Designing a minibinder for a WGR domain-containing protein

The site on this WGR domain-containing protein from Eubacteriales posed a mixed chemical problem. It combined strands with a helical face rich in lysine and arginine, and it set hydrophobic side chains among charged ones. A binder had to cover greasy surface without stranding charges away from water.

Target sequence: MEKRILISKILLFRDKIERWRICINYISNADFVLGYGFDKDKKMWKVYENNERGLKYEEYFKSEEEALEKLYKKVKFCYRTIK

Starting 94-residue binder: SVEFNDPNMTDEEKFAALDRFIQKNARRLIRAARELARAGSKEGARLEKQLKKLLKRHKRDAKTAKQAMASLKKLYAIQSKLYDVQDDVDKAQQ

Here is the predicted structure of the unmutated complex.
Amino acid sequence: MEKRILISKILLFRDKIERWRICINYISNADFVLGYGFDKDKKMWKVYENNERGLKYEEYFKSEEEALEKLYKKVKFCYRTIK
Amino acid sequence: SVEFNDPNMTDEEKFAALDRFIQKNARRLIRAARELARAGSKEGARLEKQLKKLLKRHKRDAKTAKQAMASLKKLYAIQSKLYDVQDDVDKAQQ
């Protein structure tokens, strides 16, 4: 799936998941963020979930496409299951 | 990987935050798995049982932040499986 199309699908959920924000291609430290970006230290694409109280969950992928596909799955699942 | 971002949290504060998060998220995932099971997914039903056991064991046995972190890692592993189950159910429905 093209990167442009996948980002567009992800952004359809913007502001629809209660308090959660979606971050495209940058690493945020804010609480309640689902996002992805390039981790320069690991030289890999990070997909991350920042929860309340600074609790973070991170996964790493070799390609941006893999990261975007994972982020799309997380965002879609959160949309259906949060509230 | 799973971590806290605040170096000033005590072990007791970490445990309380993890325990609250685990209980809240396990219940959310149990409901999601149940809905997928009702839609016909055998894997959804299996994961619902796994989540209930995980929550029960966590509530009974976890007393430290390290133990709660282990519970949370297991919870995230099941959550990742639920992404695929949801996709499978979506494809089967349309």

All structures and binding effects were predicted, not measured, and could be mistaken. Each step made swaps in the parent, the best design up to that point. Residues are the binder's unless identified as the target's.

Step 1 was p.Asn5His + p.Arg20Lys + p.Gln79Asp + p.Gln86Trp. Loop residue Asn5 had touched target Gly54 and Lys56, and Gln86, in helix 3, target Phe77 and Arg80; the others made only glancing contact. What the swaps did, basically, was reduce predicted binding sharply. His5 lost target Gly54, Trp86 left target Phe77, and Asp79 settled against that ring, possibly a poor place for a charge.

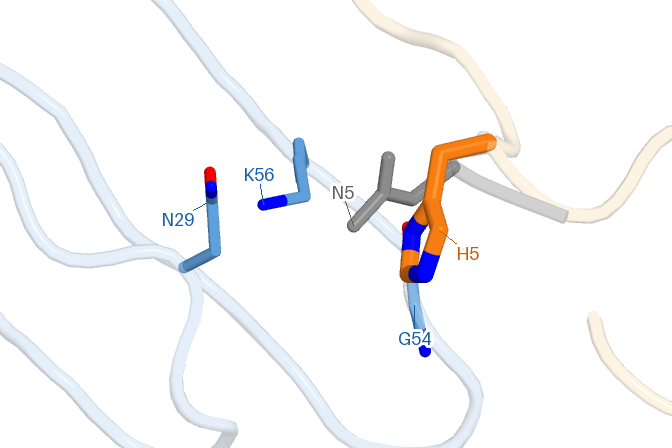
The p.Asn5His swap near target Gly54 and Lys56, with the old side chain gray, the new one orange and target residues blue. These views use one predicted model apiece and draw its polar contacts as dashes; only those that persist from model to model count as bonds in the text.

Step 2 was p.Glu3Asn + p.Asp87Glu. Glu3 had paired its backbone with target Lys56, near the like-charged target Glu58, and Asp87 had formed salt bridges with target Lys73 and Lys76. Modeling suggested that the binder roughly retained its affinity, and the parent stayed. Strand pairing disappeared, but Glu87 still bridged to target Lys76, and new hydrogen bonds from helix 3 may have compensated.

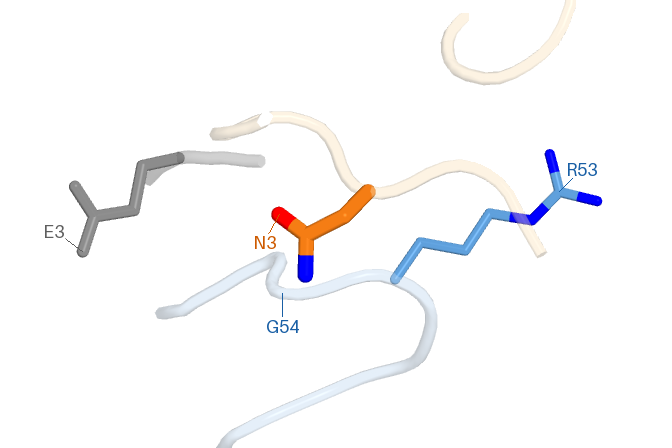
The p.Glu3Asn swap near target Arg53 and Gly54, with the parent overlaid on the new pose.

Step 3 was p.Met9Ile + p.Arg20Glu + p.Asp87Gly + p.Asp90Asn. Met9 and Arg20 had grazed the target, while the aspartates had bridged to target Lys73, Lys76 and Arg80. The swaps seemed to diminish predicted affinity greatly. No reliable pose emerged; removing acids opposite a basic helix was one plausible cause.

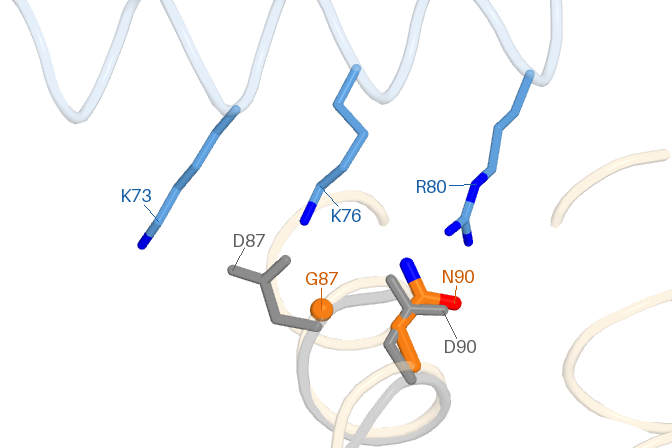
The p.Asp90Asn + p.Asp87Gly swaps on the parent's pose, near target Lys73, Lys76 and Arg80.

Step 4 was p.Val2Glu + p.Asn5Glu + p.Gln86Ser + p.Lys91Glu. Val2 had rested on target Tyr57, Asn5 on target Gly54 and Lys56, and Gln86 on target Phe77 and Arg80; Lys91 had no steady partner. Basically, this left predicted binding as it was, and nothing was kept. Strand pairing was lost, perhaps offset by new contacts such as a hydrogen bond from Gln79 to target Glu49.

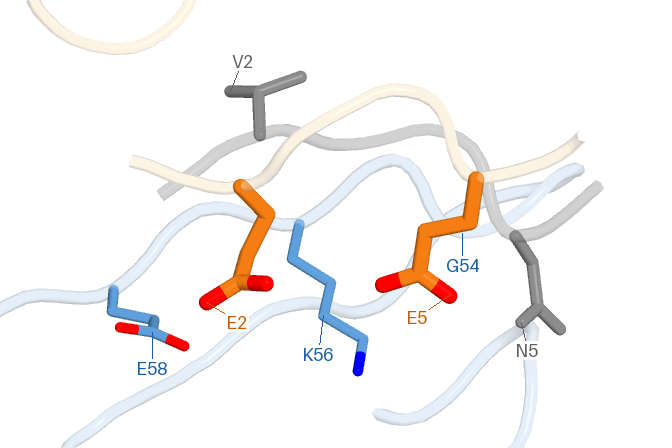
The p.Asn5Glu + p.Val2Glu swaps near target Gly54, Lys56 and Glu58, with the parent overlaid on the new pose.

Step 5 was p.Phe4Leu + p.Leu36Phe. Strand residue Phe4 had leaned on target Leu55, while Leu36, in helix 1, had no lasting contact. Modeling suggested that the binder gained affinity, and it became the parent. Leu4 still met target Leu55, Phe36 reached target Phe77 and Arg80, and Gln86 hydrogen-bonded to the target helix's backbone, although Asn5 loosened. The ring at 36 probably covered surface that leucine could not, but neither swap was tested alone.

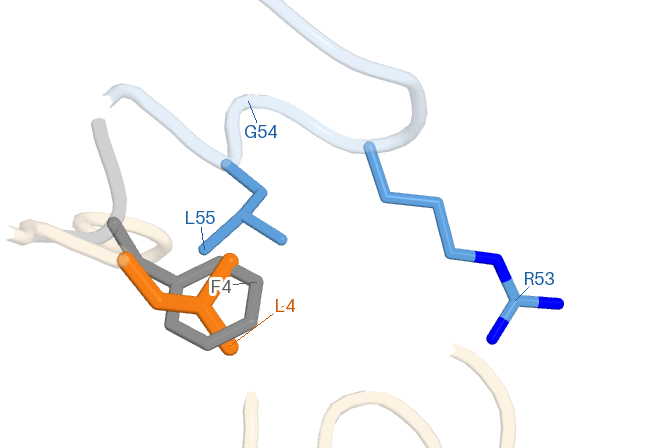
The p.Phe4Leu swap near target Arg53, Gly54 and Leu55.

Step 6 was p.Glu3Lys + p.Arg28Asn + p.Phe36Ser + p.Ser80His. Glu3, Arg28 and Ser80 had hydrogen-bonded to target Lys56, Thr81 and Lys70, respectively, and Phe36 had covered target Phe77 and Arg80. The combination seemed to diminish computed affinity severely. His80 found target Tyr57, but Lys3 and Ser36 disengaged and Asn28 made no hydrogen bond. Losing the aromatic cover likely contributed.

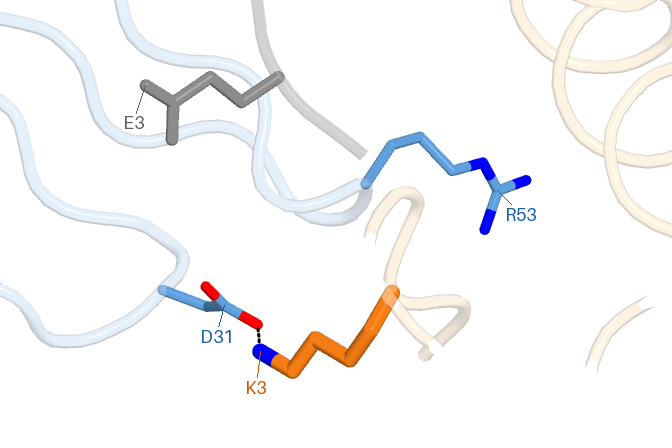
The p.Glu3Lys swap near target Asp31 and Arg53, with the parent overlaid on the new pose.

Step 7 was p.Asn5Glu + p.Asn8Asp + p.Gln23Arg + p.Gln86Glu. Asn5 had brushed target Gly54, Asn8 and Gln23 had lacked partners, and Gln86 had hydrogen-bonded to target Arg80 and nearby backbone. What these swaps did was boost predicted binding, and all were carried forward. Glu5 restored the backbone bond to target Gly54 and formed a salt bridge with target Lys56, while Glu86 bridged to target Arg80. Matching charges at both ends of the site probably outweighed the loss of Asp87's bridge to target Lys73.

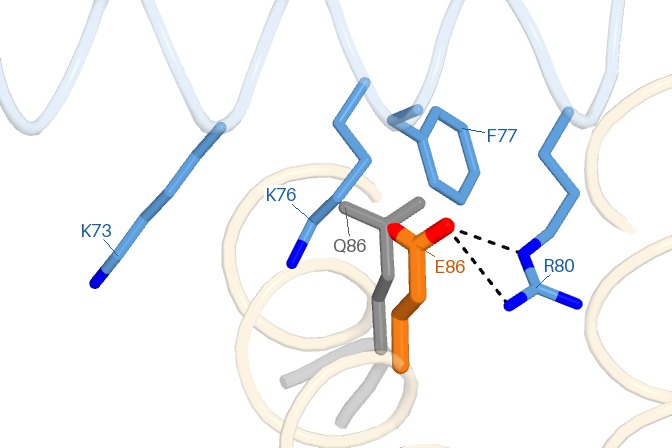
The p.Gln86Glu swap near target Lys73, Lys76, Phe77 and Arg80.

Step 8 was p.Phe21Tyr + p.Leu72Trp. Both old residues had touched target Leu55, and Phe21 also target Asn51. Modeling suggested that the binder lost affinity. The larger rings kept those contacts, but Tyr76 lost its hydrogen bond to target Asn51, perhaps through crowding.

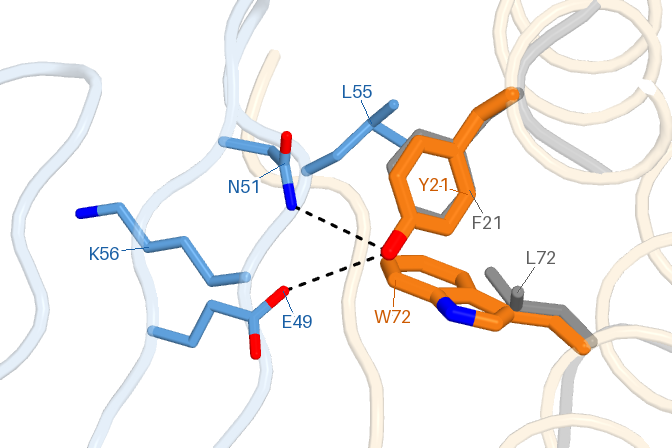
The p.Phe21Tyr + p.Leu72Trp swaps near target Glu49, Asn51, Leu55 and Lys56.

Step 9 was p.Val2Thr + p.Leu18Lys + p.Gln79Leu + p.Glu86Tyr. Val2 had met target Tyr57, Leu18 had grazed target Leu55, Gln79 had touched target Phe77, and Glu86 had bridged to target Arg80. The swaps seemed to cut predicted affinity steeply. Tyr86 preserved the packing without the charge, and Glu5 also let go, so lost salt bridges were a likely factor.

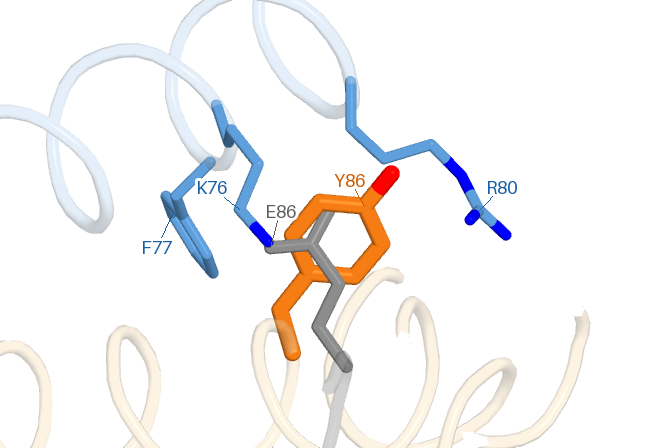
The p.Glu86Tyr swap near target Lys76, Phe77 and Arg80.

Step 10 was p.Glu5Val + p.Leu82Phe. Glu5 had held target Gly54 and Lys56, and Leu82 had adjoined target Phe77. What the pair did, basically, was reduce expected binding drastically. The binder could not be placed with confidence, leaving lost charge at 5 and excess bulk at 82 as guesses.

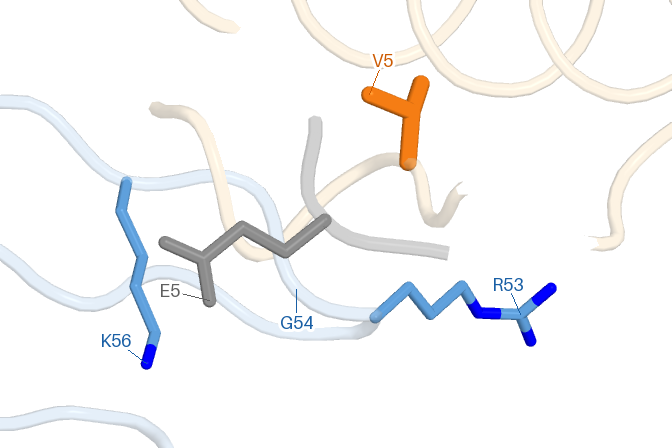
The p.Glu5Val swap on the parent's pose, near target Arg53, Gly54 and Lys56.

Step 11 was p.Val2Glu + p.Glu5Arg + p.Leu29Phe + p.Phe36Leu. Val2 had touched target Tyr57, Glu5 had bridged to target Lys56, and Leu29 and Phe36 had lain against target Phe77. Modeling suggested that the binder lost much of its affinity. Arg5 bridged to target Glu58 but approached the like-charged target Lys46. Leu36 missed target Phe77, and Tyr76 lost its hydrogen bonds; any of these changes could have mattered.

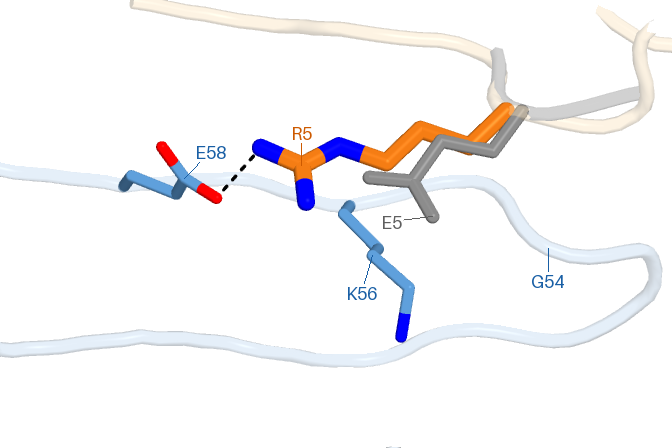
The p.Glu5Arg swap near target Gly54, Lys56 and Glu58.

Step 12 was p.Arg20Tyr + p.Leu82Tyr. Arg20 had sat near the like-charged target Arg53, and Leu82 against target Phe77. The pair seemed to diminish predicted affinity greatly. No dependable pose explained this, though the resemblance to step 10 hinted that position 82 lacked room for a ring.

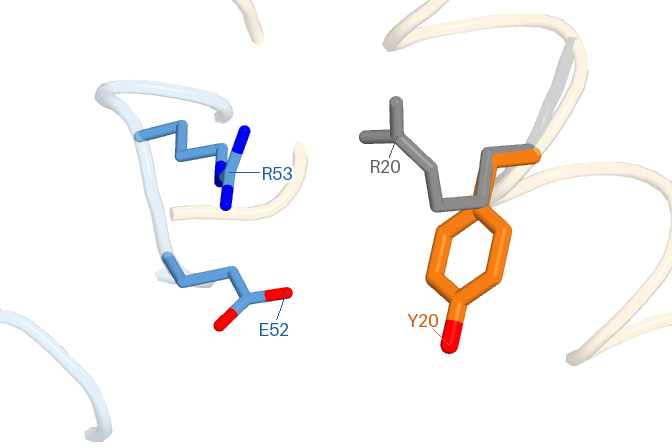
The p.Arg20Tyr swap on the parent's pose, near target Glu52 and Arg53.

Step 13 was p.Ser1Thr + p.Leu18Arg + p.Leu29Asn + p.Tyr76Phe. Ser1 had paired with target Glu58, Leu18 had skimmed target Leu55, Leu29 had met target Phe77, and Tyr76 had hydrogen-bonded to target Glu49 and Asn51. Basically, predicted binding fell a long way. Thr1 detached, and Phe76, lacking the hydroxyl, kept only target Tyr57. The missing hydrogen bonds and the polar Asn29 beside target Phe77 were both plausible costs.

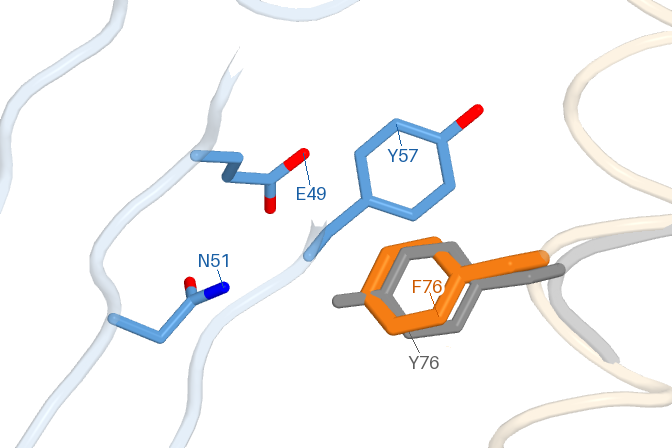
The p.Tyr76Phe swap near target Glu49, Asn51 and Tyr57.

Step 14 was p.Ser1Arg + p.Leu4Ser + p.Leu29Phe + p.Asp90Glu. The old residues had engaged target Glu58, Leu55, Phe77 and Arg80, respectively. Modeling suggested that, upon these swaps, the binder lost affinity heavily. Arg1 kept the backbone bond and Glu90 added a bridge to target Lys76, but Ser4 scarcely reached target Leu55. Extra salt bridges apparently could not offset poorer packing at 4 or possible crowding at 29.

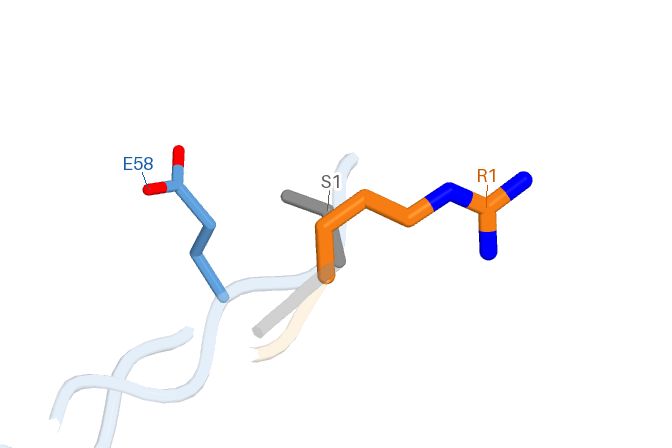
The p.Ser1Arg swap beside target Glu58.

Step 15 was p.Leu4Val + p.Arg28Tyr + p.Leu82Ala + p.Glu86Phe. In order, these positions had contacted target Leu55, Thr81, Phe77 and Arg80. The set seemed to diminish modeled affinity sharply. Val4 made only faint contact, Tyr28 left the target, and Phe86 packed without a salt bridge. Ala82 still touched target Phe77, and the damage was probably shared.

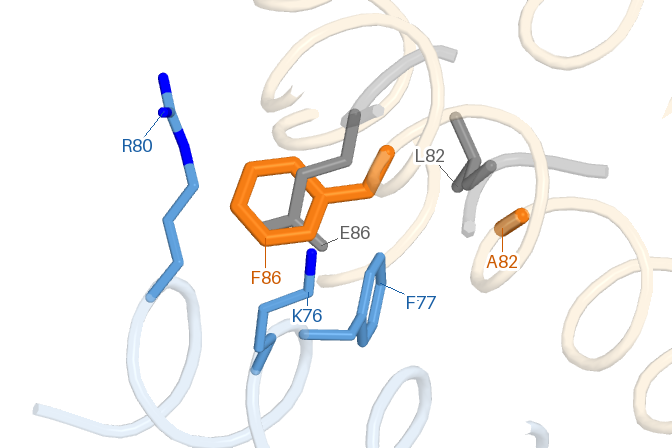
The p.Glu86Phe + p.Leu82Ala swaps near target Lys76, Phe77 and Arg80.

Step 16 was p.Leu4Pro + p.Phe21Trp. Both old residues had rested on target Leu55, with Phe21 also against target Asn51. What this did was reduce predicted binding. Trp21 spread across the target strands, but Pro4 hardly engaged, Leu72 left target Leu55, and Tyr76 lost its bond to target Asn51. As in step 8, a bigger ring may have displaced useful neighbors.

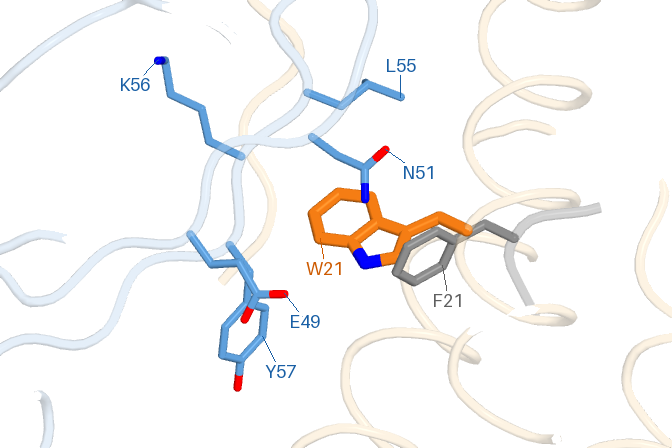
The p.Phe21Trp swap near target Glu49, Asn51, Leu55, Lys56 and Tyr57.

Step 17 was p.Val2Asp + p.Leu29Asp + p.Phe36Tyr + p.Tyr76Phe. Val2 had met target Tyr57, Leu29 and Phe36 target Phe77, and Tyr76 target Glu49, Asn51 and Tyr57. Modeling suggested a large loss of affinity. Strand pairing came apart, Asp29 nearly left target Phe77 although Tyr36 stayed on it, and Phe76 made no hydrogen bonds. An acid facing that ring and the missing hydroxyl at 76 likely both hurt.

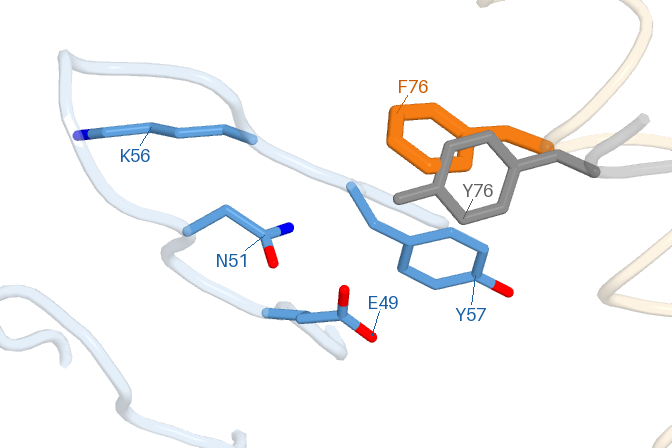
The p.Tyr76Phe swap near target Glu49, Asn51, Lys56 and Tyr57.

Step 18 was p.Val2Ala + p.Leu4Lys + p.Phe36Ile + p.Glu86Ala. Val2 and Leu4 had covered target Tyr57 and Leu55, while Phe36 and Glu86 had shared target Phe77 and Arg80. The swaps seemed to weaken predicted affinity severely. Ala2 and Lys4 lost contact, Ile36 merely brushed the helix, and Ala86 offered no charge, suggesting that both halves of the interface had loosened.

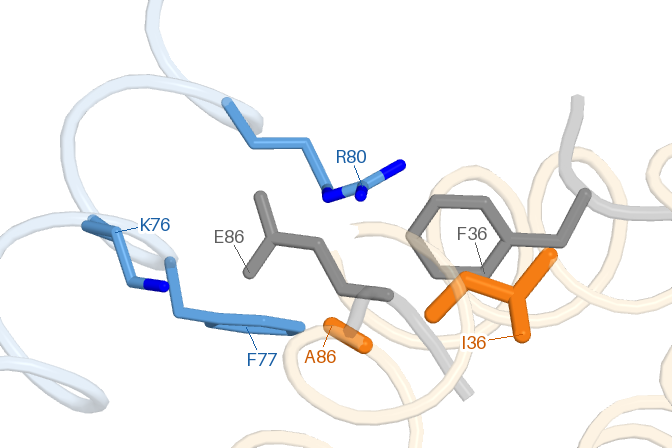
The p.Glu86Ala + p.Phe36Ile swaps near target Lys76, Phe77 and Arg80.

Step 19 was p.Leu29Gln + p.Phe36Ile. Both old residues had pressed against target Phe77, and Phe36 also against target Arg80. What the pair did, basically, was reduce computed binding. Gln29 only grazed target Phe77, Ile36 made no lasting contact, and Glu86 lost some packing, probably leaving that ring poorly covered.

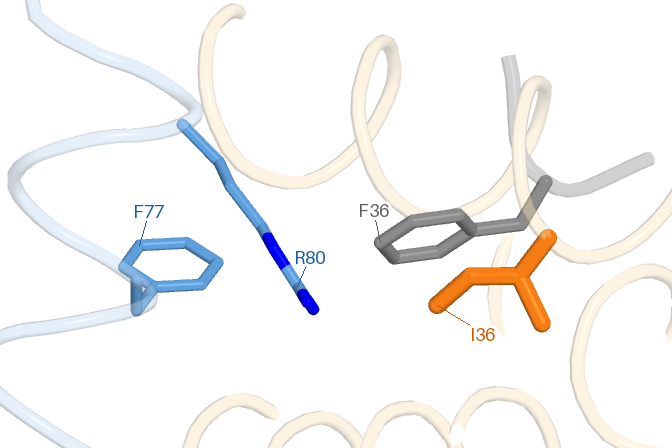
The p.Phe36Ile swap near target Phe77 and Arg80.

The best design overall came from step 7 and carried p.Phe4Leu + p.Asn5Glu + p.Asn8Asp + p.Gln23Arg + p.Leu36Phe + p.Gln86Glu. It was predicted to bind better than the start, through a confidently modeled interface.

Final sequence: SVELEDPDMTDEEKFAALDRFIRKNARRLIRAAREFARAGSKEGARLEKQLKKLLKRHKRDAKTAKQAMASLKKLYAIQSKLYDVEDDVDKAQQ

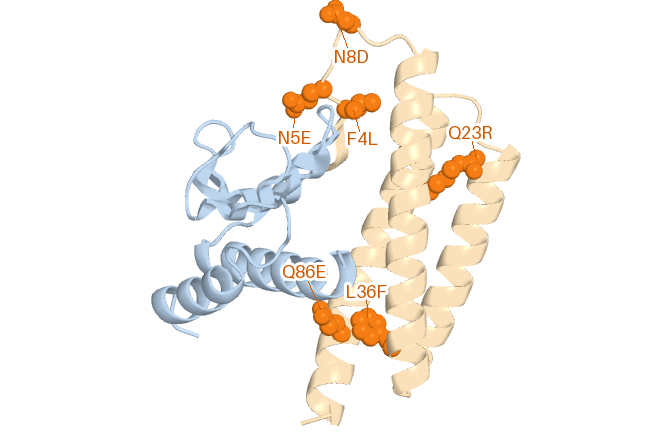
The final complex, with the target pale blue, the binder pale orange and side chains that differ from the start as orange spheres.

Since swaps always came in groups, preferences at single positions remained inferences. At the target helix, the predictions favored enclosing target Phe77 with Leu29, Ala32, Phe36, Leu82 and Tyr83. Acids at 84, 86, 87 and 90 answered target Lys73, Lys76 and Arg80, and Arg28 hydrogen-bonded to target Thr81. At the target strands, they favored backbone pairing by the binder's N-terminus, an acid at 5 for target Lys56, hydrophobic Leu4, Phe21 and Leu72 around target Leu55, and Tyr76 with its hydroxyl for target Glu49 and Asn51.

The predictions argued against small or polar residues at 4, polar or aromatic ones at 29, nonaromatic ones at 36, and extra bulk at 21, 72 or 82. They also disfavored removing the hydroxyl at 76 or stripping away the acids that faced the basic helix.